# Designing a minibinder for a polyhydroxyalkanoic acid system protein

An arginine on one of the target's strands offers a binder both a positive charge to pair with and a long side chain to lean against. Beside it lies a largely hydrophobic patch. The target is a polyhydroxyalkanoic acid system protein from a Cellvibrionales bacterium, and the binder has 86 residues.

Target sequence: MPTIRLNKKHSKSPSEIRALTEQLAQLLQQKFQLKPKENNNTLTFKRLDMSGKLCLLPNEVVVTVKTGLLTGALTPVVEAELKQTLDKYLT

Starting binder: SESESEEEEEEEEIYEKYLDVKMLIALFKRAPGQSRKIKRAVRRLVIHLLREFLEMVPAHPENREEFMKLARELMEELIEAMKRNS

This is the structural model for those sequences.
């Protein structure tokens, strides 16, 4: 069951979270050609049979990504990249 | 003659395929720390979808030069990524 679930705590303010959400949406589109949809502090994205959700909560970011038959081999790569991205932007 | 909505949908489909391949190449570049099995699987998927993109180009002769330019871009990025992961 190829599902990635990551969370990382943070202490950013609400205005910082709004700015970060916009920054992450640009990153996903520019770096990975994903089509992020932003609703408040939640990003949803998909391409091929890979889909994900990134929720920027008041004290925590939660990321869930599901890979399908085509993209299942990418699961370890995607998880490593997400961990690196969260560490970079939330520290 | 073909309807504009069908032709527009086919052009959007070919641009979506370009973006699919581009995403896969970006992820392949991030694979050096992964197993040889994963690297091989990702590379095969990239090549498969790149072939599918190239097979769509003849259906769009009015945009052939543009689409071939995109194909060259993808191939160059893949070749560079393969050099780094070889």
């Amino acid at each position: 069951m190829p599902t990635i679930r990551l969370n990382k705590k943070h202490s950013k303010s609400p205005s910082e979270i709004r700015a970060l959400t916009e920054q992450l949406a640009q990153l996903l589109q520019q770096k990975f050609q994903l089509k992020p949809k932003e609703n408040n502090n939640t990003l949803t994205f998909k391409r091929l049979d890979m889909s994900g959700k990134l929720c920027l909560l008041p004290n925590e970011v939660v990321v869930t990504v599901k890979t399908g038959l085509l993209t299942g081999a990418l699961t370890p790569v995607v998880e490593a990249e997400l961990k690196q991205t969260l560490d970079k932007y939330l520290t | 003659s073909e309807s504009e909505s069908e032709e527009e949908e086919e052009e959007e489909e070919i641009y979506e395929k370009y973006l699919d391949v581009k995403m896969l190449i970006a992820l392949f570049k991030r694979a050096p720390g992964q197993s040889r099995k994963i690297k091989r699987a990702v590379r095969r998927l990239v090549i498969h979808l790149l072939r599918e993109f190239l097979e769509m180009v003849p259906a769009h002769p009015e945009n052939r030069e543009e689409f071939m330019k995109l194909a060259r871009e993808l191939m160059e990025e893949l070749i560079e990524a393969m050099k780094r992961n070889s």

Every structure here is computed, and every effect on binding is judged from those models, not measured.

The binder's first helix runs past the target's Arg47, Gln33 and Phe32, while the following loop and second helix meet the target's Leu74, Pro76 and Val77. Each set of swaps is made on the best binder so far, the working design. Swapped residues always belong to the binder.

## Design 1

Leu19 rests on the target's Gln33 and Arg47, Arg30 forms a salt bridge with its Glu81, and Leu45 touches its Leu70. What happens with p.Leu19Ile, p.Arg30His and p.Leu45Arg together?

Prediction: The design comes out far behind. No reliable binding pose emerges, so new contacts cannot be read. Placing a charge beside the target's Leu70 may be costly, but any of the swaps could contribute.

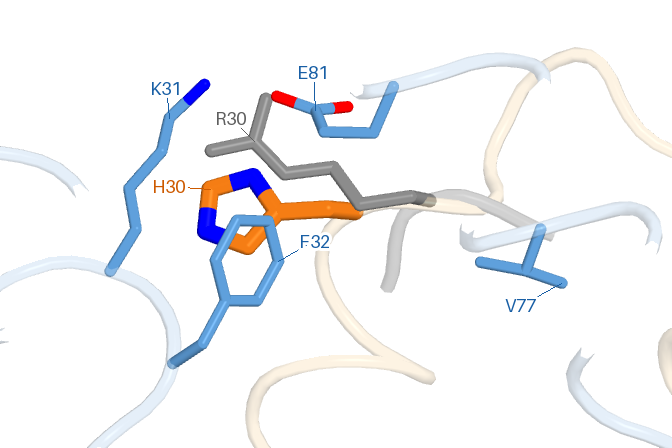
The p.Arg30His swap near target Lys31, Phe32, Val77 and Glu81, with the old side chain gray, the new one orange and target residues blue. Here and below, any dashes link polar atoms that lie close in one sampled model; some don't hold up in repeat predictions, and the text doesn't count them.

## Design 2

Glu16 forms salt bridges with the target's Lys35 and Arg47 and hydrogen-bonds to the Arg47 backbone. Leu27 nestles among the target's Phe32, Leu74, Val77 and Val78. How do p.Glu16Asp and p.Leu27Glu fare?

Prediction: Predicted binding is much weaker, and the binder cannot be placed with confidence. A carboxylate among hydrophobic residues probably pays heavily for shedding water, and the shorter aspartate may also fall short of its partners.

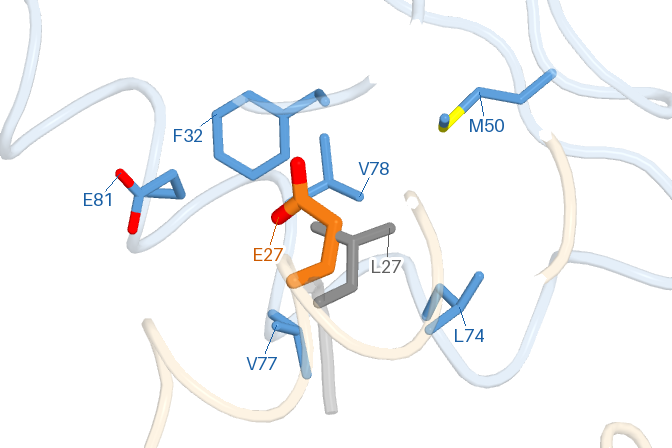
The p.Leu27Glu swap, overlaid on the earlier pose, near target Phe32, Leu74, Val77 and Val78.

## Design 3

Lys22 leans on the target's Gln33. Met23 lies against the target's Phe32, Arg47 and Met50, with a backbone hydrogen bond to Gln33. What follows from p.Lys22Ser with p.Met23Glu?

Prediction: The predicted effect is strongly negative. The pose is too uncertain to interpret, but both swaps remove nonpolar surface, and Glu23 would bring a charge close to the target's Phe32 and Met50.

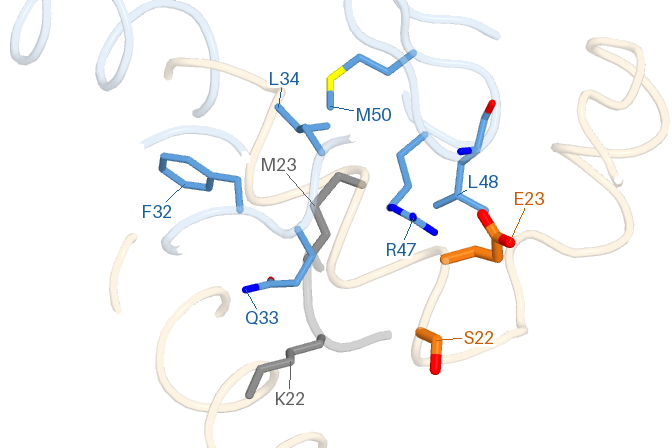
The p.Met23Glu and p.Lys22Ser swaps, overlaid on the earlier pose, near target Phe32, Gln33, Arg47 and Met50.

## Design 4

Leu19 lies along the target's Gln33 and the positively charged Arg47. What does an acid do here, with p.Leu19Glu alone?

Prediction: This design is far inferior by the score and yields no dependable pose. Leucine's nonpolar packing seems to matter more than a possible salt bridge, especially with the binder's acidic Glu16 and Asp20 already nearby.

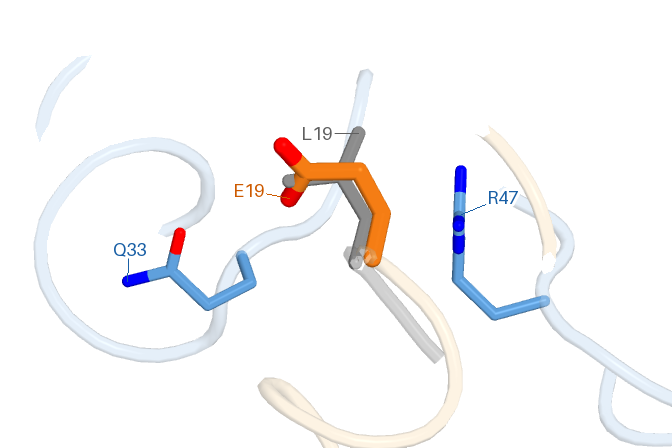
The p.Leu19Glu swap beside target Gln33 and Arg47.

## Design 5

Met23 reaches between the target's Phe32, Arg47 and Met50. How does the small, uncharged side chain of p.Met23Ser compare?

Prediction: Predicted binding is greatly reduced, with no trustworthy pose. Since serine adds no charge, the likely lesson is that this pocket needs hydrophobic filling.

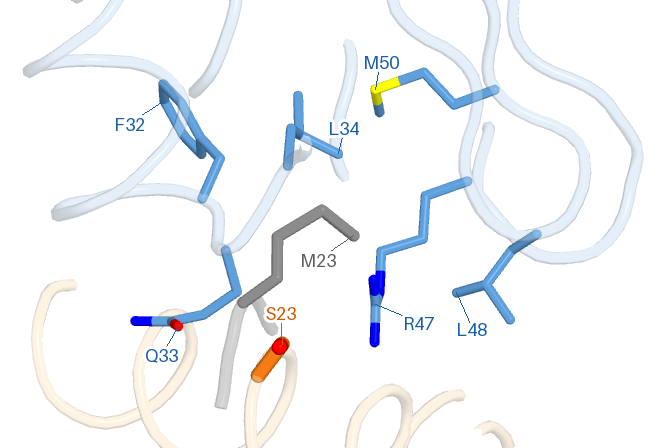
The p.Met23Ser swap near target Phe32, Leu34, Arg47 and Met50.

## Design 6

In the binder's loop, Ala31 touches the target's Val77, and Gln34 covers its Pro76 and Val77. What comes of making both more hydrophobic, with p.Ala31Phe and p.Gln34Met?

Prediction: The pair comes out behind. Phe31 reaches the target's Val77 and Glu81, and Met23 picks up its Leu48, but Met34 keeps only Val77 and the binder's Ile38 also leaves Pro76. Uncovering that proline may outweigh the gains.

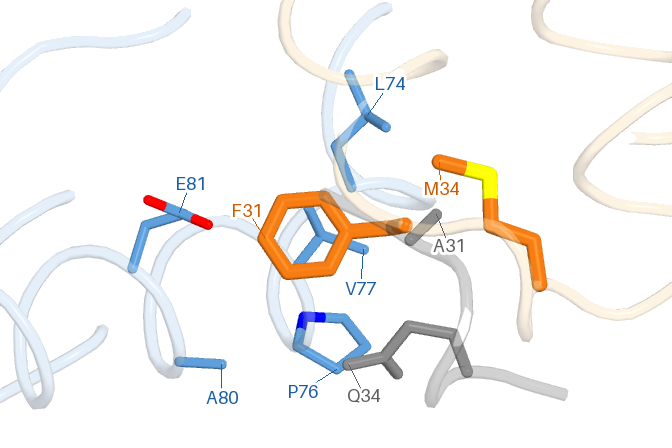
The p.Gln34Met and p.Ala31Phe swaps near target Pro76, Val77 and Glu81.

## Design 7

Gln34 and Ile38 both sit on the target's Pro76, while Ala41 just grazes its Ala73. Where do p.Gln34His, p.Ile38Asp and p.Ala41Leu lead?

Prediction: Predicted binding is weaker. His34 touches only the target's Val77, Asp38 merely brushes Ala73, and Leu41 finds no lasting partner. Pro76 is again uncovered, plausibly because aspartate is a poor match for its nonpolar ring.

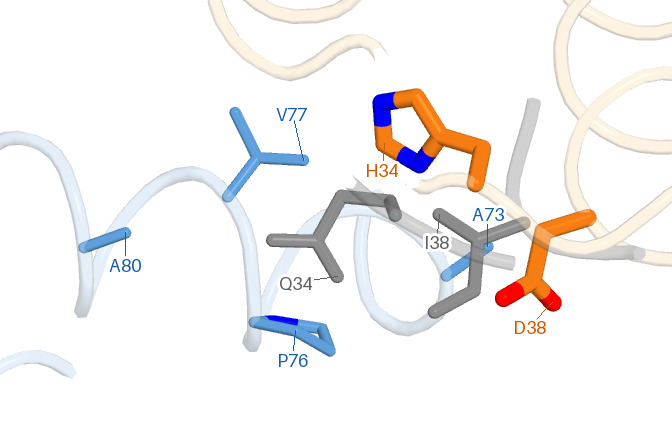
The p.Gln34His and p.Ile38Asp swaps near target Ala73, Pro76 and Val77.

## Design 8

Met23 occupies the pocket by the target's Phe32, Arg47 and Met50, and Ile38 rests on its Pro76. What is the effect of p.Met23Phe with p.Ile38Val?

Prediction: Predicted binding is improved, and this becomes the working design. Phe23 keeps the methionine's packing partners and adds the target's Leu34, Val38 stays on Pro76, and Leu45 gains Leu74. Backbone hydrogen bonds from positions 16 and 23 disappear. The ring probably fills the pocket better, though its share cannot be separated from the valine's.

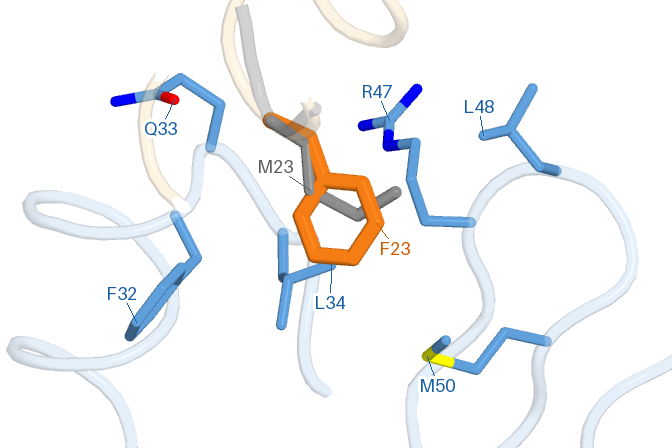
The p.Met23Phe swap among target Phe32, Leu34, Arg47 and Met50.

## Design 9

Phe23 now contacts the target's Phe32, Leu34, Arg47 and Met50, with Gln34 over its Pro76 and Val77. What do p.Phe23Trp and p.Gln34Glu bring?

Prediction: The predicted effect is negative, and large. Trp23 extends to the target's Leu48, Thr71 and Leu74, and Glu34 keeps its partners. However, the binder's Ala26 loses Phe32, and its Leu27 loses Leu74 and Val78. The larger ring may wedge its neighbors away, or the new charge may suit the nonpolar surface poorly.

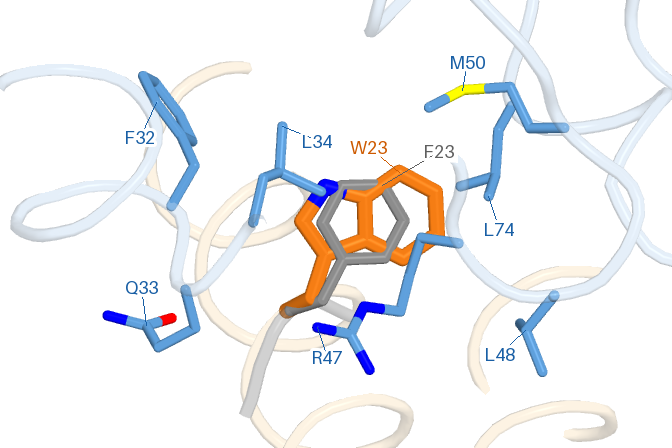
The p.Phe23Trp swap among target Phe32, Arg47, Leu48, Met50 and Leu74.

## Design 10

Asp20 forms a salt bridge with the target's Arg47 and touches its Leu48. What happens when p.Asp20Asn removes the charge?

Prediction: Predicted binding is essentially unchanged, and the working design keeps Asp20. Asn20 hydrogen-bonds to Arg47 and lies against it and Leu48, while Phe23 slips off the target's Met50. A neutral hydrogen bond apparently serves about as well here.

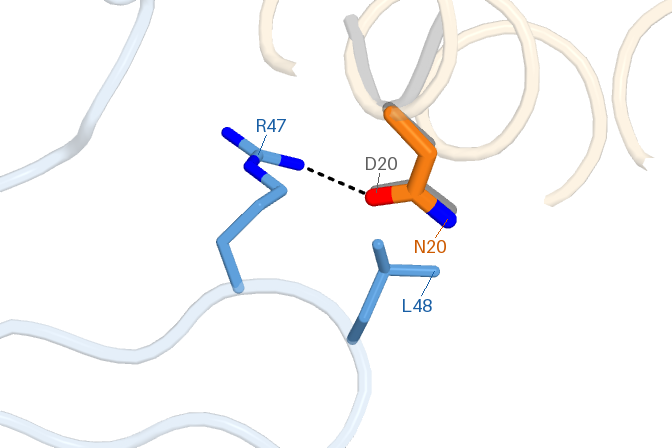
The p.Asp20Asn swap beside target Arg47 and Leu48.

## Design 11

On the second helix, Val42 meets the target's Leu74, and Leu45 meets its Leu70 and Leu74. How does the binder respond to p.Val42Asp and p.Leu45Phe?

Prediction: It falls far behind in the prediction. Asp42 sits against Leu74, Phe45 keeps only Leu70, and both Gln34 and Val38 lose the target's Pro76. A charge pressed against leucine is a likely culprit, although the bulkier ring could also shift the helix.

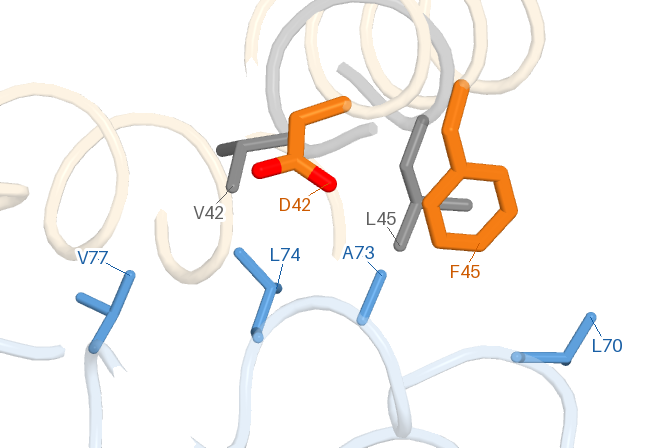
The p.Leu45Phe and p.Val42Asp swaps near target Leu70, Ala73 and Leu74.

## Design 12

Arg30 pairs with the target's Glu81 but also lies against its like-charged Lys31. Which way does p.Arg30Ser tip the balance?

Prediction: The two designs are about level by the score, so Arg30 stays. Ser30 only skims the target's Lys31, Phe32 and Glu81; Ala31 gains Val77 and Leu27 loses Leu74. Giving up the salt bridge may be offset by relief from repulsion.

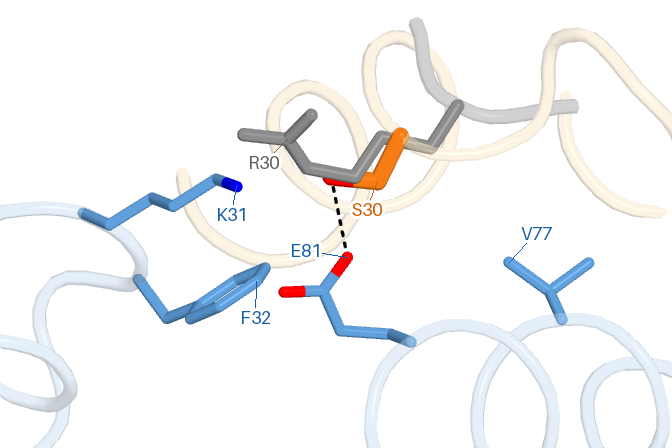
The p.Arg30Ser swap near target Lys31, Phe32 and Glu81.

## Design 13

Asp20 engages the target's Arg47 and Leu48, and Gln34 lies on its Pro76 and Val77. What results from p.Asp20Phe with p.Gln34Lys?

Prediction: Predicted binding is far weaker, and no convincing pose is found. Unlike aspartate or asparagine, phenylalanine offers Arg47 no side-chain hydrogen bond and may crowd it. The charge on Lys34 could also be responsible.

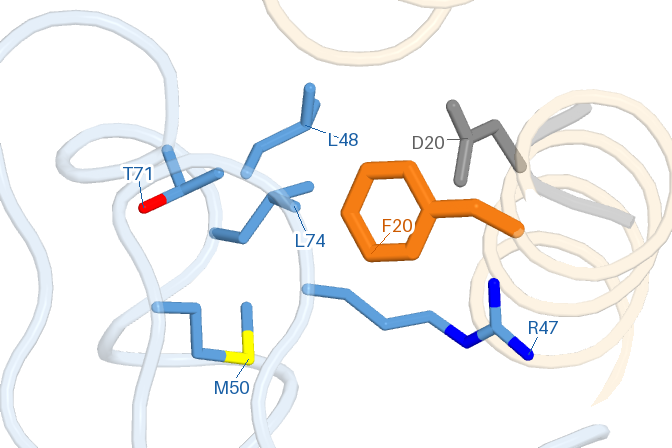
The p.Asp20Phe swap near target Arg47, Leu48 and Met50.

## Design 14

Leu27 contacts the target's Phe32, Leu74, Val77 and Val78, while Leu49 touches its Leu48. What if one shrinks and the other grows, with p.Leu27Ala and p.Leu49Tyr?

Prediction: The pair comes out ahead and is carried forward. Ala27 hardly reaches Leu74 and Val77, but Phe23 and Leu24 now pack against Leu74, as Leu45 leaves the target's Leu70. Tyr49 stays on Leu48. The helix may settle differently, or tyrosine may cover Leu48 better.

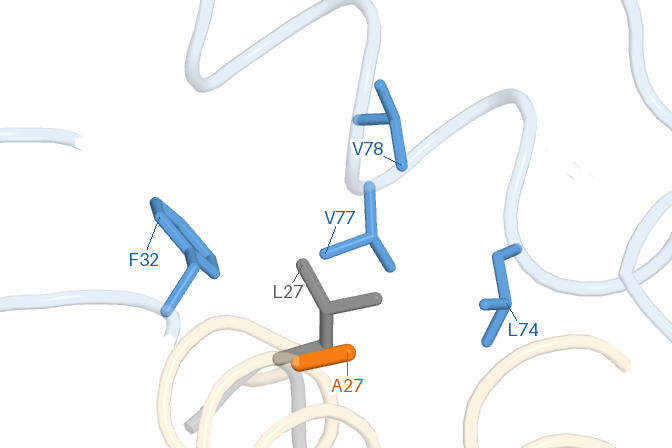
The p.Leu27Ala swap near target Phe32, Leu74, Val77 and Val78.

## Design 15

Asp20 still pairs with the target's Arg47, and Ala27 lightly brushes its Leu74 and Val77. How does p.Asp20Asn fare alongside the reversal p.Ala27Leu?

Prediction: The predicted effect is about neutral, and neither swap is kept. Asn20 again hydrogen-bonds to Arg47. Leu27 recovers its former partners, while Phe23 loses the target's Leu48 and Leu74, so positions 23 and 27 seem to trade contacts. This suggests, without proving, that Tyr49 supplied the preceding gain.

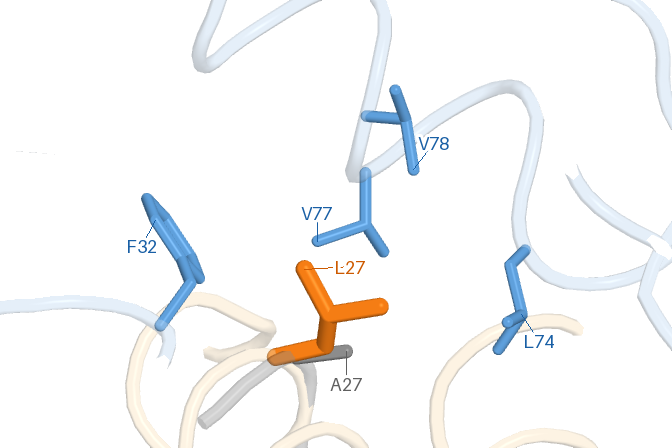
The p.Ala27Leu swap near target Phe32, Leu74, Val77 and Val78.

## Design 16

Lys22, Leu45 and Tyr49 rest on the target's Gln33, Leu74 and Leu48, respectively. What do p.Lys22Leu, p.Leu45Phe and p.Tyr49Met do together?

Prediction: This design is inferior by the score. Leu22 stays on Gln33 and Phe45 spreads over the target's Leu70, Thr71 and Leu74, but Met49 scarcely reaches Leu48. Losing that packing may explain the drop, though Phe45 has now appeared in two losing combinations.

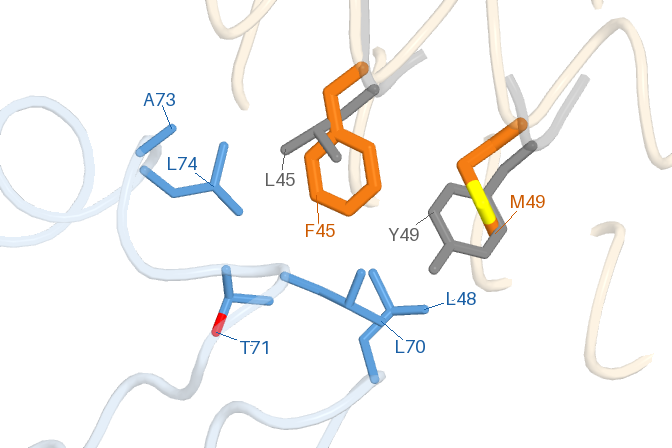
The p.Leu45Phe and p.Tyr49Met swaps near target Leu48, Leu70, Thr71 and Leu74.

## Design 17

Gln34 lies on the target's Pro76 and Val77 and now hydrogen-bonds to the Pro76 backbone. Phe28, on the first helix, and Ile79, on the third, have no consistent target contact. What about p.Phe28Tyr, p.Gln34His and p.Ile79Glu?

Prediction: Predicted binding is stronger, and all three swaps enter the working design. His34 loses the hydrogen bond but covers both Pro76 and Val77, which it did not do alongside Asp38 in design 7. Tyr28 and Glu79 stay clear of the target. The contacts do not explain the gain.

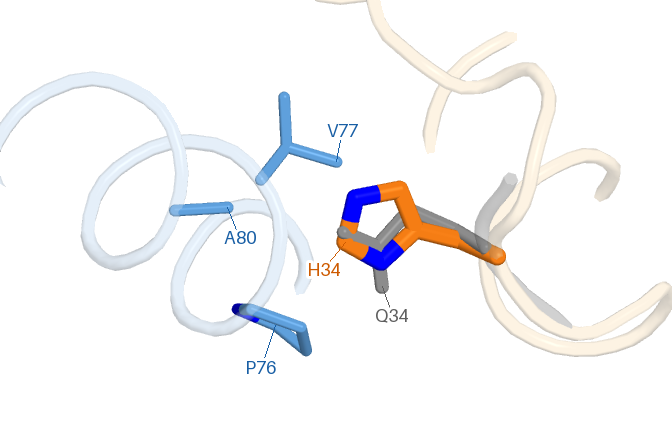
The p.Gln34His swap near target Pro76, Val77 and Ala80.

## Design 18

Lys22 lies against the target's Gln33. What does p.Lys22Met do on its own?

Prediction: The predicted effect is positive, and the swap is kept. Met22 has the same partner, so the contacts reveal little. Methionine may preserve lysine's flexible reach while removing a positive charge from a region near the target's Lys31 and Lys35.

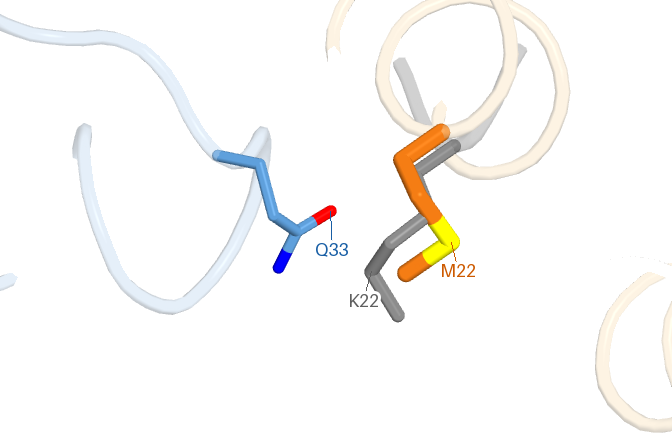
The p.Lys22Met swap beside target Gln33.

## What the target wants

Design 18 is the best overall, with a confidently modelled interface and predicted binding far stronger than at the start. It carries p.Lys22Met, p.Met23Phe, p.Leu27Ala, p.Phe28Tyr, p.Gln34His, p.Ile38Val, p.Leu49Tyr and p.Ile79Glu.

Final binder: SESESEEEEEEEEIYEKYLDVMFLIAAYKRAPGHSRKVKRAVRRLVIHYLREFLEMVPAHPENREEFMKLARELMEELEEAMKRNS

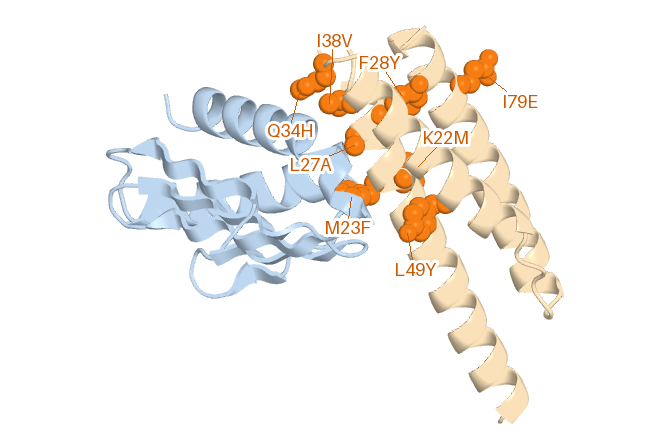
The final complex, with the target pale blue, the binder pale orange and side chains that differ from the start as orange spheres.

The predictions favor a hydrophobic anchor at binder position 23, best seen with phenylalanine among the target's Phe32, Leu34, Arg47, Leu48, Met50 and Leu74. Around Arg47, they favor keeping Glu16, a nonpolar Leu19 and a small hydrogen-bonding residue at 20, either aspartate or asparagine. Methionine at 22 suits the target's Gln33.

Elsewhere, the favored binders cover the target's Leu74 with Leu24, Val42 and Leu45, its Leu48 with Tyr49, and its Pro76 with Val38 and an uncharged glutamine or histidine at 34. Position 27 accepts alanine or leucine, and the salt bridge from position 30 appears dispensable.

The predictions argue most directly against serine at 23 and glutamate at 19. From combined swaps, they also discourage acids at 23, 27, 38 and 42, charges at 34 and 45, tryptophan at 23, phenylalanine at 20 or 45, and changes that leave the target's Pro76 uncovered.